Client: I have an antibody Fv designed against a phage protein from Burkholderiaceae. How does it sit on the target?

Target: MSLTSLQAEHVAKVYPECRAEMTGYLKGSAQVVIYRQDECGDDVPPYAIRVEGTDFWIDCCATPEDARKRAEMLGLMVLKVQG

Starting design: VH: EVQLVQSGAEVKKPGASVKVSCKASGYGSILTSAYWVRQAPGQGLEWIGEIFKNLGITNFNEKFKSRATLTVDTSTSTAYLELSSLRSEDTAVYYCARFNGKFYWGQGTLVTVSS VL: DIQMTQSPSSLSASVGDRVTITCKASQNIETYLAWFQQKPGKAPKGLIRSASILESGVPSRFSGSGSGTDFTLTISSLQPEDFATYYCQQAYSDESTFGQGTKVEIK

Backbone model:
Amino acid sequence: MSLTSLQAEHVAKVYPECRAEMTGYLKGSAQVVIYRQDECGDDVPPYAIRVEGTDFWIDCCATPEDARKRAEMLGLMVLKVQG
Amino acid sequence: EVQLVQSGAEVKKPGASVKVSCKASGYGSILTSAYWVRQAPGQGLEWIGEIFKNLGITNFNEKFKSRATLTVDTSTSTAYLELSSLRSEDTAVYYCARFNGKFYWGQGTLVTVSS
Amino acid sequence: DIQMTQSPSSLSASVGDRVTITCKASQNIETYLAWFQQKPGKAPKGLIRSASILESGVPSRFSGSGSGTDFTLTISSLQPEDFATYYCQQAYSDESTFGQGTKVEIK
């Protein structure tokens, strides 16, 4: 199953070590949790998108609503929002 | 927030096997993937392989493929590298690593192979 | 596999100097290139991801550029704490590879 244009663009932005793992979760339409990460730097948005049952980070956004929209645009299923 | 803590140094004879552990800690951490790198004394970094257990994917440096086994025990958040048929040139510091918003590296495990 | 060749293998520079390290891939890797810093006796530390994106907490004097096959790490004003070995790494292919490293020594 091929990635959408948005998914492919997202994969291109990640760390080299994450390319294969990110592609796998996007192709599989992974289930995700949105949570607040307060221990990031000033220039890092506080709401992270994490694959459910794992420690894998997809992206982060300024608000929980933006994070939900981002996850849905990437074809991911938001299970819950925490924080 | 994630800390990777590796098992202690090991001394092995040629032909033996070694199993290095890498435990993730941090509030609520669940480790399902890991990367492995080694560094022989005075040498550069050498990529060994990676495992993405939740995806069922394991990728290896071809050099190690026949001798290396990567596993993850998600119930204990511990990744393992097992390297068999050890030779003296396998003497190195072995690192586990994980990306979760940034790169996290274990402290390294020295494996010494000598007769 | 994809070979990553760093230049130079080592260099000496003074505090305040501009330092440039290059990394060349044997084939097009787009921007799937990271830079790491390693100090003696320590685990490596991530500096740059996706060829040009600075890791959180890395000083702004570090920058990365390039795409395709030719990549550069620049330290705009070398500081004493920048004494280290620097590595590039590609993960474009399933078999990731590191460059051989560049040792930076302070005069």

Consultant: Every structure and outcome here comes from computation, so each verdict reflects a modelled interface and no laboratory measurement. Numbering runs sequentially along each chain, not by an antibody scheme. Binder residues carry VH or VL; the rest are the target's.

VH faces an acidic surface. VH Ser33 and VH Tyr35 hydrogen-bond to target Glu21, while VH Arg98 forms salt bridges with Glu21 and Asp55. VH Phe52 and VH Leu55 lie against the helical stretch from Ala20 to Tyr25, and VL covers the region from Ala12 to Arg19. Each step is compared with the incumbent, the best design so far.

Client: What happens with VH p.Tyr27Glu, p.Gly101Ala and p.Phe103Arg together?

Consultant: The modelled interaction gets stronger, and this becomes the incumbent. In CDR-H3, VH Arg103 lies against target Tyr15 and Glu17 as the phenylalanine did, but adds a salt bridge to Glu17. VH Ala101 rests on Val44 and Trp57 and hydrogen-bonds to Tyr15 through its backbone, where glycine made only glancing contact. VH position 27 makes no lasting contact either way. Charge pairing and closer packing are plausible causes, though the mutations cannot be credited separately.

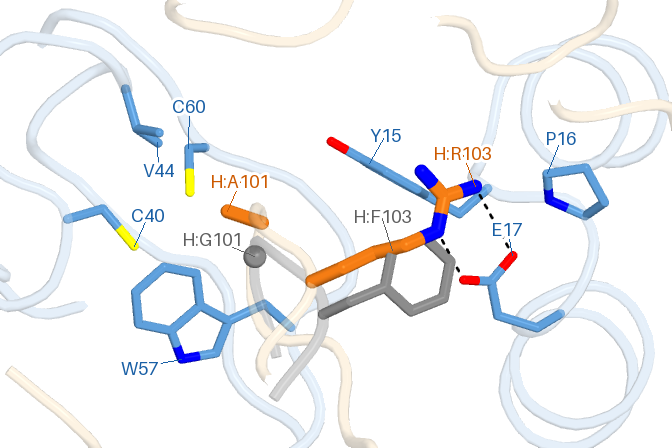
VH p.Phe103Arg and p.Gly101Ala near target Tyr15, Glu17, Val44 and Trp57, with old side chains gray, new ones orange and target residues blue. In every panel, a dashed line is a polar contact in that particular model; the description keeps to bonds found in a majority of the models.

Client: And VH p.Ser33Asp, in CDR-H1?

Consultant: It is predicted to bind worse. The serine's hydrogen bond to target Glu21 gives way to a carboxylate close to both Glu21 and Asp55, and VH Arg98 loses its salt bridge to Glu21. Repulsion probably contributes.

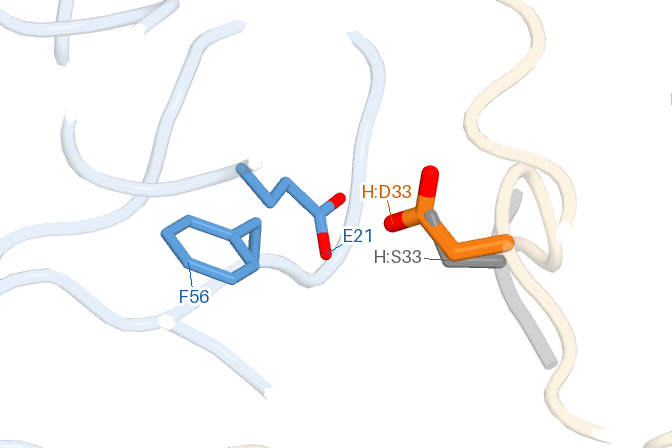
VH p.Ser33Asp with target Glu21 and Phe56.

Client: What does VH p.Asn100Lys do in CDR-H3?

Consultant: The predicted effect is positive, so the lysine is carried forward. Asparagine hydrogen-bonded to target Glu39 and lay against Trp57. Lysine keeps the Trp57 contact, forms a salt bridge with Glu39 and adds a backbone hydrogen bond to Tyr15. A long chain with a positive tip seems well suited to an aromatic ring beside an acid.

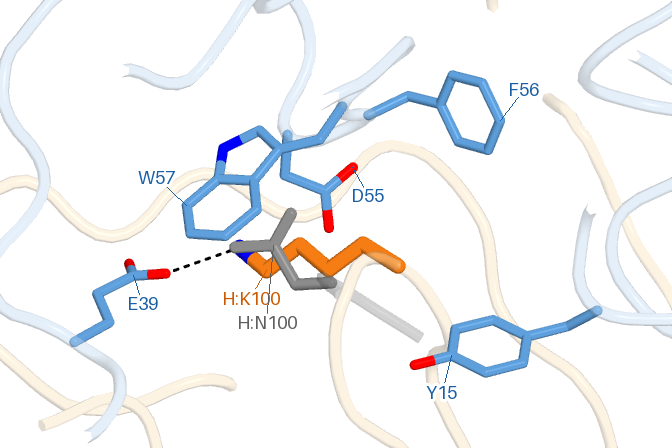
VH p.Asn100Lys with target Tyr15, Glu39, Asp55 and Trp57.

Client: How about VL p.Tyr92Arg, in CDR-L3?

Consultant: Predicted binding is essentially unchanged, and the incumbent stays. Both residues hydrogen-bond to target Arg19 through their backbone, which may explain the tolerance, even though the new positive charge sits near Arg19.

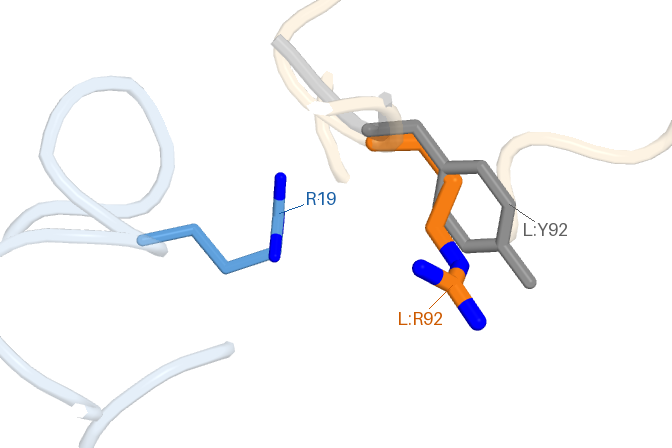
VL p.Tyr92Arg with target Arg19.

Client: What about VH p.Ser33Asn?

Consultant: The modelled interface deteriorates sharply. Asparagine still hydrogen-bonds to target Glu21 and also presses against it, yet the salt bridge from VH Arg98 to Glu21 disappears again. Since this neutral residue fares even worse than aspartate, charge cannot be the whole explanation. I infer that both are too bulky for the arrangement around Glu21.

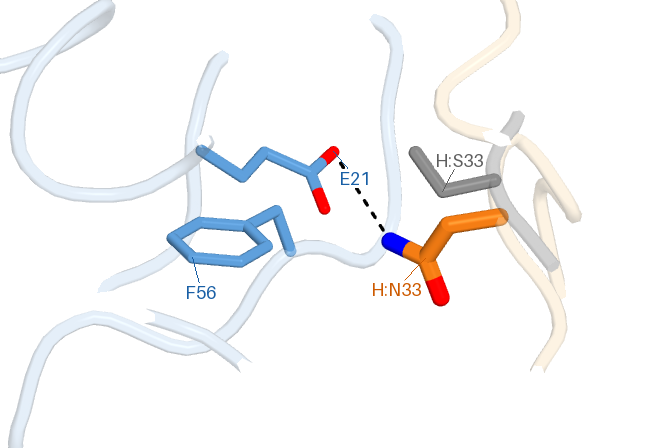
VH p.Ser33Asn with target Glu21 and Phe56.

Client: Suppose VH p.Lys100Val comes with VL p.Thr31Ala and p.Ser93Ala?

Consultant: That is predicted to impair binding greatly. VH Val100 still touches target Trp57, but lacks the lysine's salt bridge to Glu39 and backbone bond to Tyr15. The VL alanines give up only faint contacts with Ala12 and Arg19, and VH Tyr35 comes away from Glu17. Losing the lysine is the likeliest cause, although this step does not isolate it.

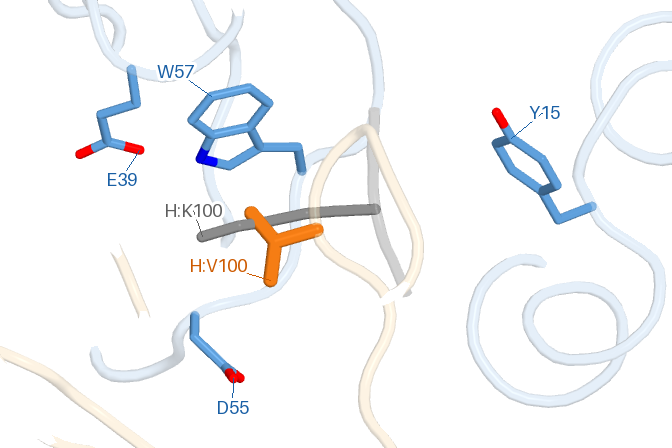
VH p.Lys100Val with target Tyr15, Glu39, Asp55 and Trp57.

Client: And VH p.Phe99Tyr with VL p.Ala34Gly and p.Ser50Asp?

Consultant: The modelled interaction gets much weaker. In CDR-L2, VL Ser50 hydrogen-bonded to the target backbone at Ala12, Lys13 and Val14; aspartate trades that for a salt bridge with Arg19. VL Gly34 lacks the methyl group that rested on Pro16, while VH Tyr99 keeps the Glu17 contact and adds Cys18. CDR-L3 also loses backbone bonds to Arg19. The new salt bridge apparently cannot make up for the close fit lost across VL.

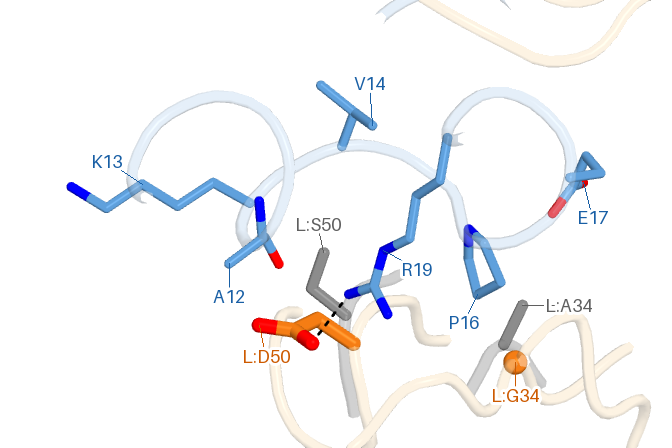
VL p.Ser50Asp and p.Ala34Gly with target Ala12, Lys13, Val14, Pro16 and Arg19.

Client: What is the effect of VH p.Thr32Ala, in CDR-H1?

Consultant: The predicted effect is negative. Alanine still sits against target Thr54, but has no hydroxyl to hydrogen-bond with Asp55. That suggests the threonine's polar group matters as well as its packing.

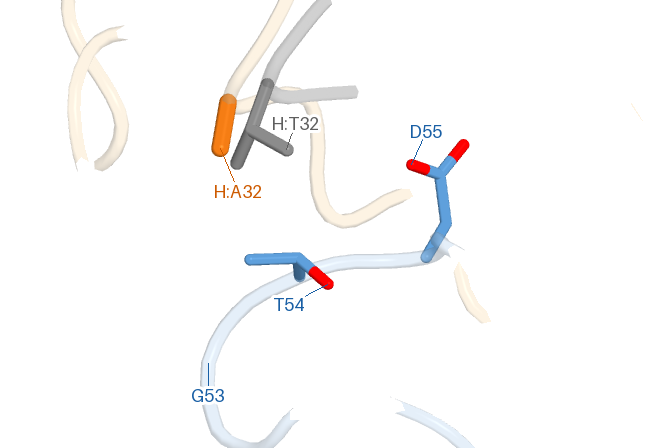
VH p.Thr32Ala with target Gly53, Thr54 and Asp55.

Client: How do VH p.Phe99Arg and p.Ala101Phe fare alongside VL p.Tyr92Asp?

Consultant: This combination is predicted to bind worse. VH Arg99 turns a packing contact with target Glu17 into a salt bridge. VH Phe101 spreads over Tyr15, Val44, Pro45, Trp57 and Cys60 but loses the alanine's backbone bond to Tyr15. VL Asp92 keeps the backbone bond to Arg19. Meanwhile, VH Tyr35 loses its hold on both Glu17 and Glu21, so the larger side chains may gain contacts at the expense of a more valuable one.

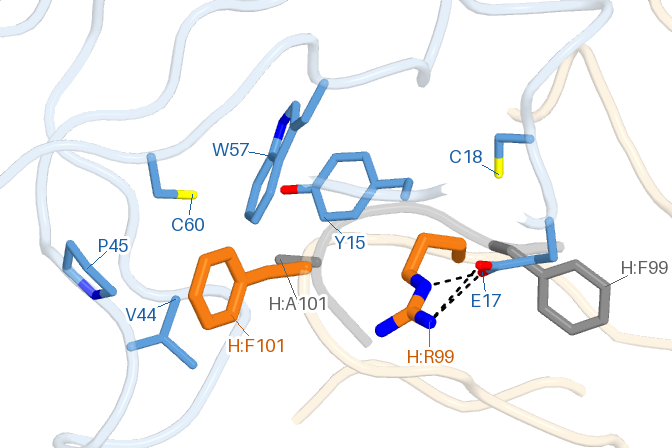
VH p.Ala101Phe and p.Phe99Arg with target Tyr15, Glu17, Val44 and Trp57.

Client: What of VH p.Tyr35Met with VL p.Tyr32His and p.Ser93Asp?

Consultant: Here the modelled interface deteriorates badly. VH Tyr35 hydrogen-bonded to target Glu21 and the Glu17 backbone; methionine has no hydroxyl and makes no stable contact. In CDR-L1, VL His32 hydrogen-bonds to Arg19 and touches Ala12, but gives up the tyrosine's packing on Val11 and Pro16. VL Asp93 stays clear of the target, and neighbouring VL Asp94 loses its salt bridge to Arg19. Either tyrosine could account for much of the decline.

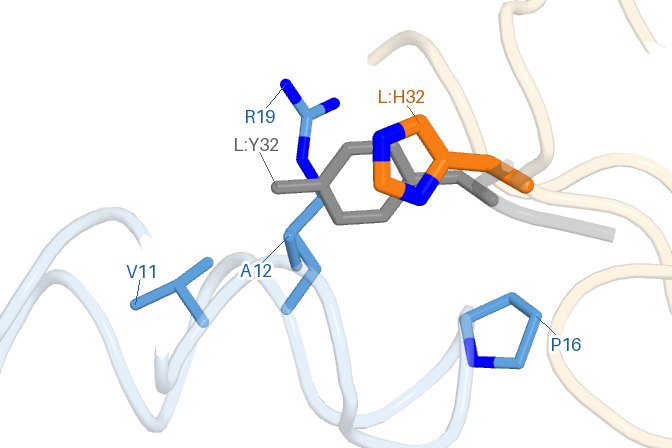
VL p.Tyr32His with target Val11, Ala12, Pro16 and Arg19.

Client: And VL p.Arg49Ser, in the framework?

Consultant: It is predicted to improve binding, and it joins the incumbent. Serine keeps the contact with target Tyr15 but drops the arginine's hydrogen bond to the Lys13 backbone. VL Glu55 loses a hydrogen bond to Tyr15, while VH Lys100 gains one to the Asp55 backbone. These contacts do not clearly explain the gain; perhaps a smaller residue lets the surfaces settle together.

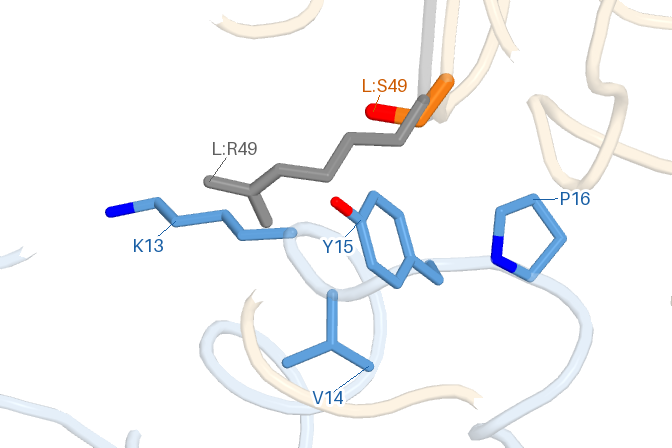
VL p.Arg49Ser with target Lys13, Val14, Tyr15 and Pro16.

Client: What does VL p.Thr31Ile do in CDR-L1?

Consultant: The modelled interaction gets weaker. Threonine had no persistent contact, and isoleucine only grazes target Ala12. Next door, VL Tyr32 loses its packing on Val11, Ala12 and Pro16, so the added bulk may disturb that ring.

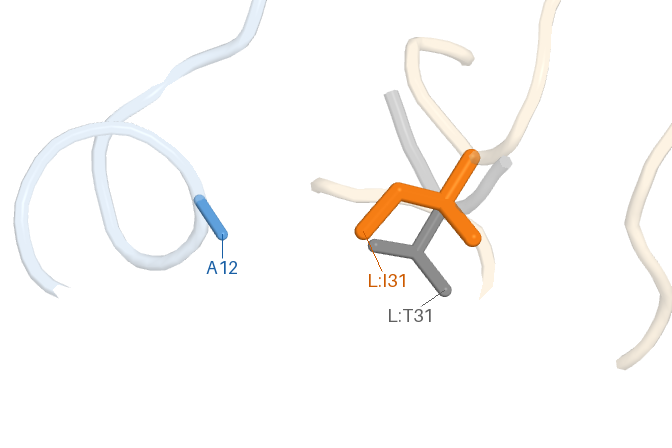
VL p.Thr31Ile with target Ala12.

Client: How about VH p.Leu55Asp, in CDR-H2?

Consultant: The predicted effect is strongly negative. Leucine covered target Glu21, Gly24 and Tyr25. Aspartate abandons that packing and brings a negative charge near Glu21, and both changes probably hurt.

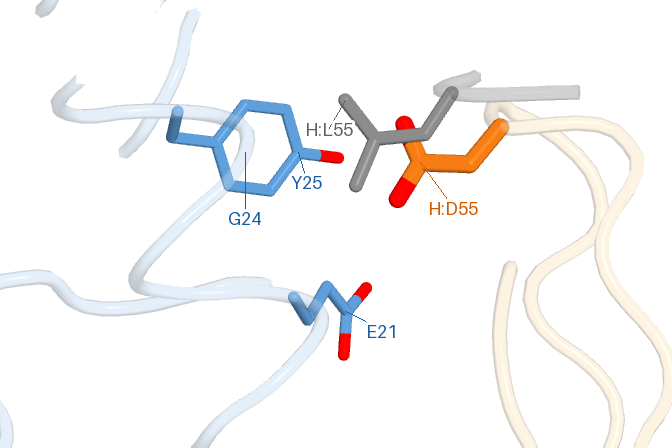
VH p.Leu55Asp with target Glu21, Gly24 and Tyr25.

Client: And VH p.Phe52Leu and p.Leu55Met with VL p.Leu33Val?

Consultant: That design is predicted to bind far worse. VH Met55 covers the same target residues as leucine, but VH Leu52 touches only Glu21, whereas phenylalanine also reached Ala20. VL Val33 loses a marginal contact with Pro16, and VH Asn54 comes off Thr54. I suspect the missing aromatic ring, though the individual effects are unresolved.

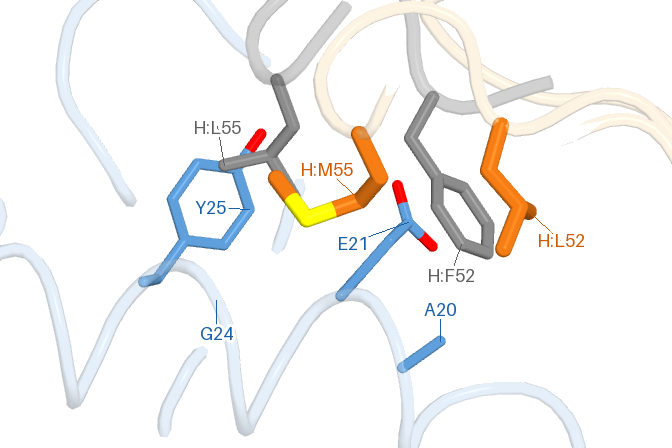
VH p.Leu55Met and p.Phe52Leu with target Ala20, Glu21, Gly24 and Tyr25.

Client: What happens with VH p.Arg103Thr?

Consultant: The modelled interface deteriorates. Threonine makes neither the arginine's salt bridge to target Glu17 nor its contact with Tyr15, presumably because it is short and uncharged. VH Tyr35 also slips off Glu17.

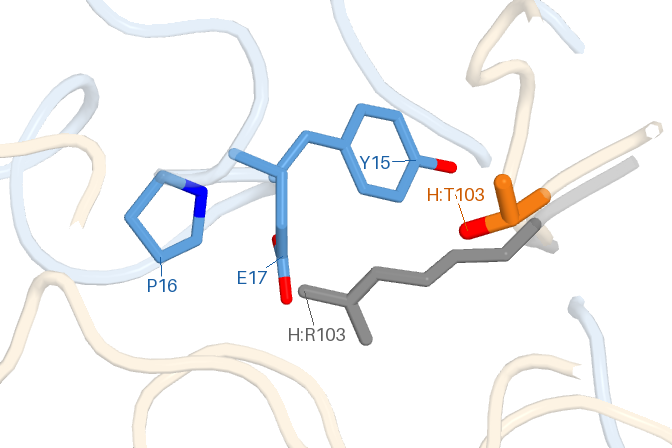
VH p.Arg103Thr with target Tyr15, Pro16 and Glu17.

Client: And VH p.Arg103Ser?

Consultant: It is predicted to impair binding too. Serine likewise reaches neither target Tyr15 nor Glu17, though this time VH Tyr35 holds. The shared loss points to the arginine's own reach and charge.

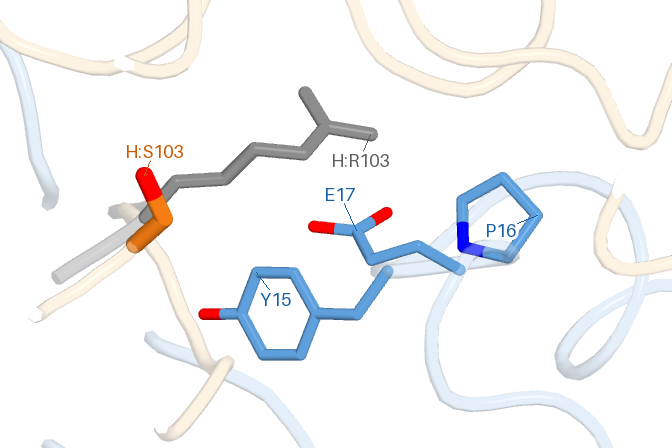
VH p.Arg103Ser with target Tyr15, Pro16 and Glu17.

Client: What about VH p.Lys53Pro, in CDR-H2?

Consultant: The predicted effect is neutral, so the incumbent stands. Neither residue engages the target, and the loop appears to accommodate proline.

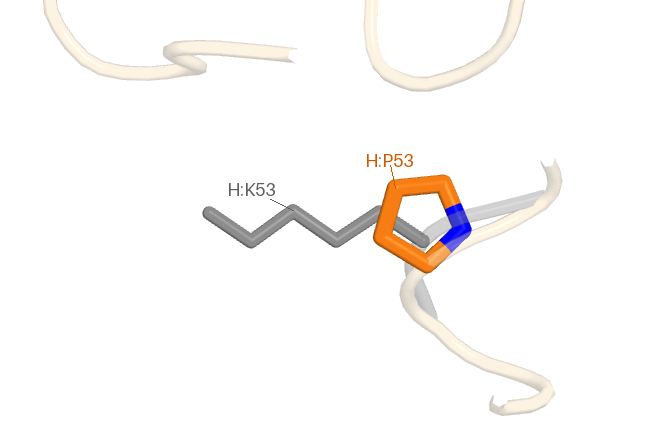
VH p.Lys53Pro, with no target residue close enough to be drawn.

Client: Which design comes out best overall?

Consultant: The one carrying VH p.Tyr27Glu, p.Asn100Lys, p.Gly101Ala and p.Phe103Arg with VL p.Arg49Ser. It is predicted to bind far better than the start, and its interface is modelled with confidence.

Final design: VH: EVQLVQSGAEVKKPGASVKVSCKASGEGSILTSAYWVRQAPGQGLEWIGEIFKNLGITNFNEKFKSRATLTVDTSTSTAYLELSSLRSEDTAVYYCARFKAKRYWGQGTLVTVSS VL: DIQMTQSPSSLSASVGDRVTITCKASQNIETYLAWFQQKPGKAPKGLISSASILESGVPSRFSGSGSGTDFTLTISSLQPEDFATYYCQQAYSDESTFGQGTKVEIK

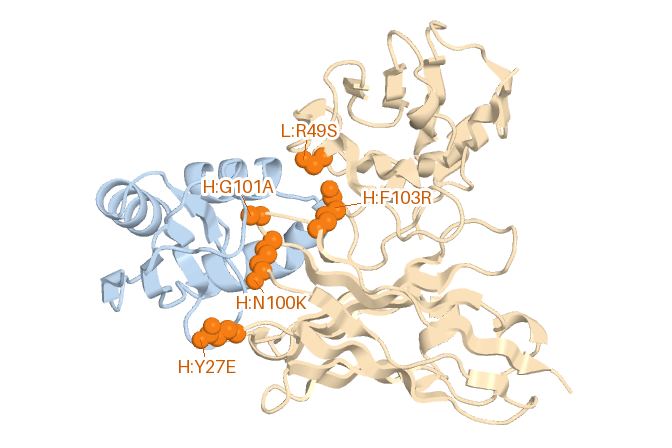
The whole final complex, with the target pale blue, the binder pale orange and side chains that differ from the start as orange spheres.

Client: So what does this target want from a binder?

Consultant: The predictions favor long, positive CDR-H3 side chains facing its acids: VH Arg98 at Glu21 and Asp55, VH Lys100 at Glu39, and VH Arg103 at Glu17. They favor a small VH Ser33 beside Glu21 and the hydroxyl of VH Thr32 at Asp55. VH Leu55 supplies hydrophobic cover for Gly24 and Tyr25, and at VL position 49, beside Tyr15, serine is preferred to arginine.

Evidence from combined mutations is less direct, but supports keeping VH Tyr35 across Glu17 and Glu21, VH Phe52 on Ala20, and VL Tyr32 over Val11 and Pro16. It also supports small residues at VH Ala101, VL Ala34 and VL Ser50. VH position 53 and VL position 92 tolerate the single substitutions tried.

The predictions argue against acids near Glu21, extra bulk at VH position 33 or VL position 31, short neutral residues at VH positions 100 and 103, and new contacts that come at the cost of the network around Glu17 and Glu21.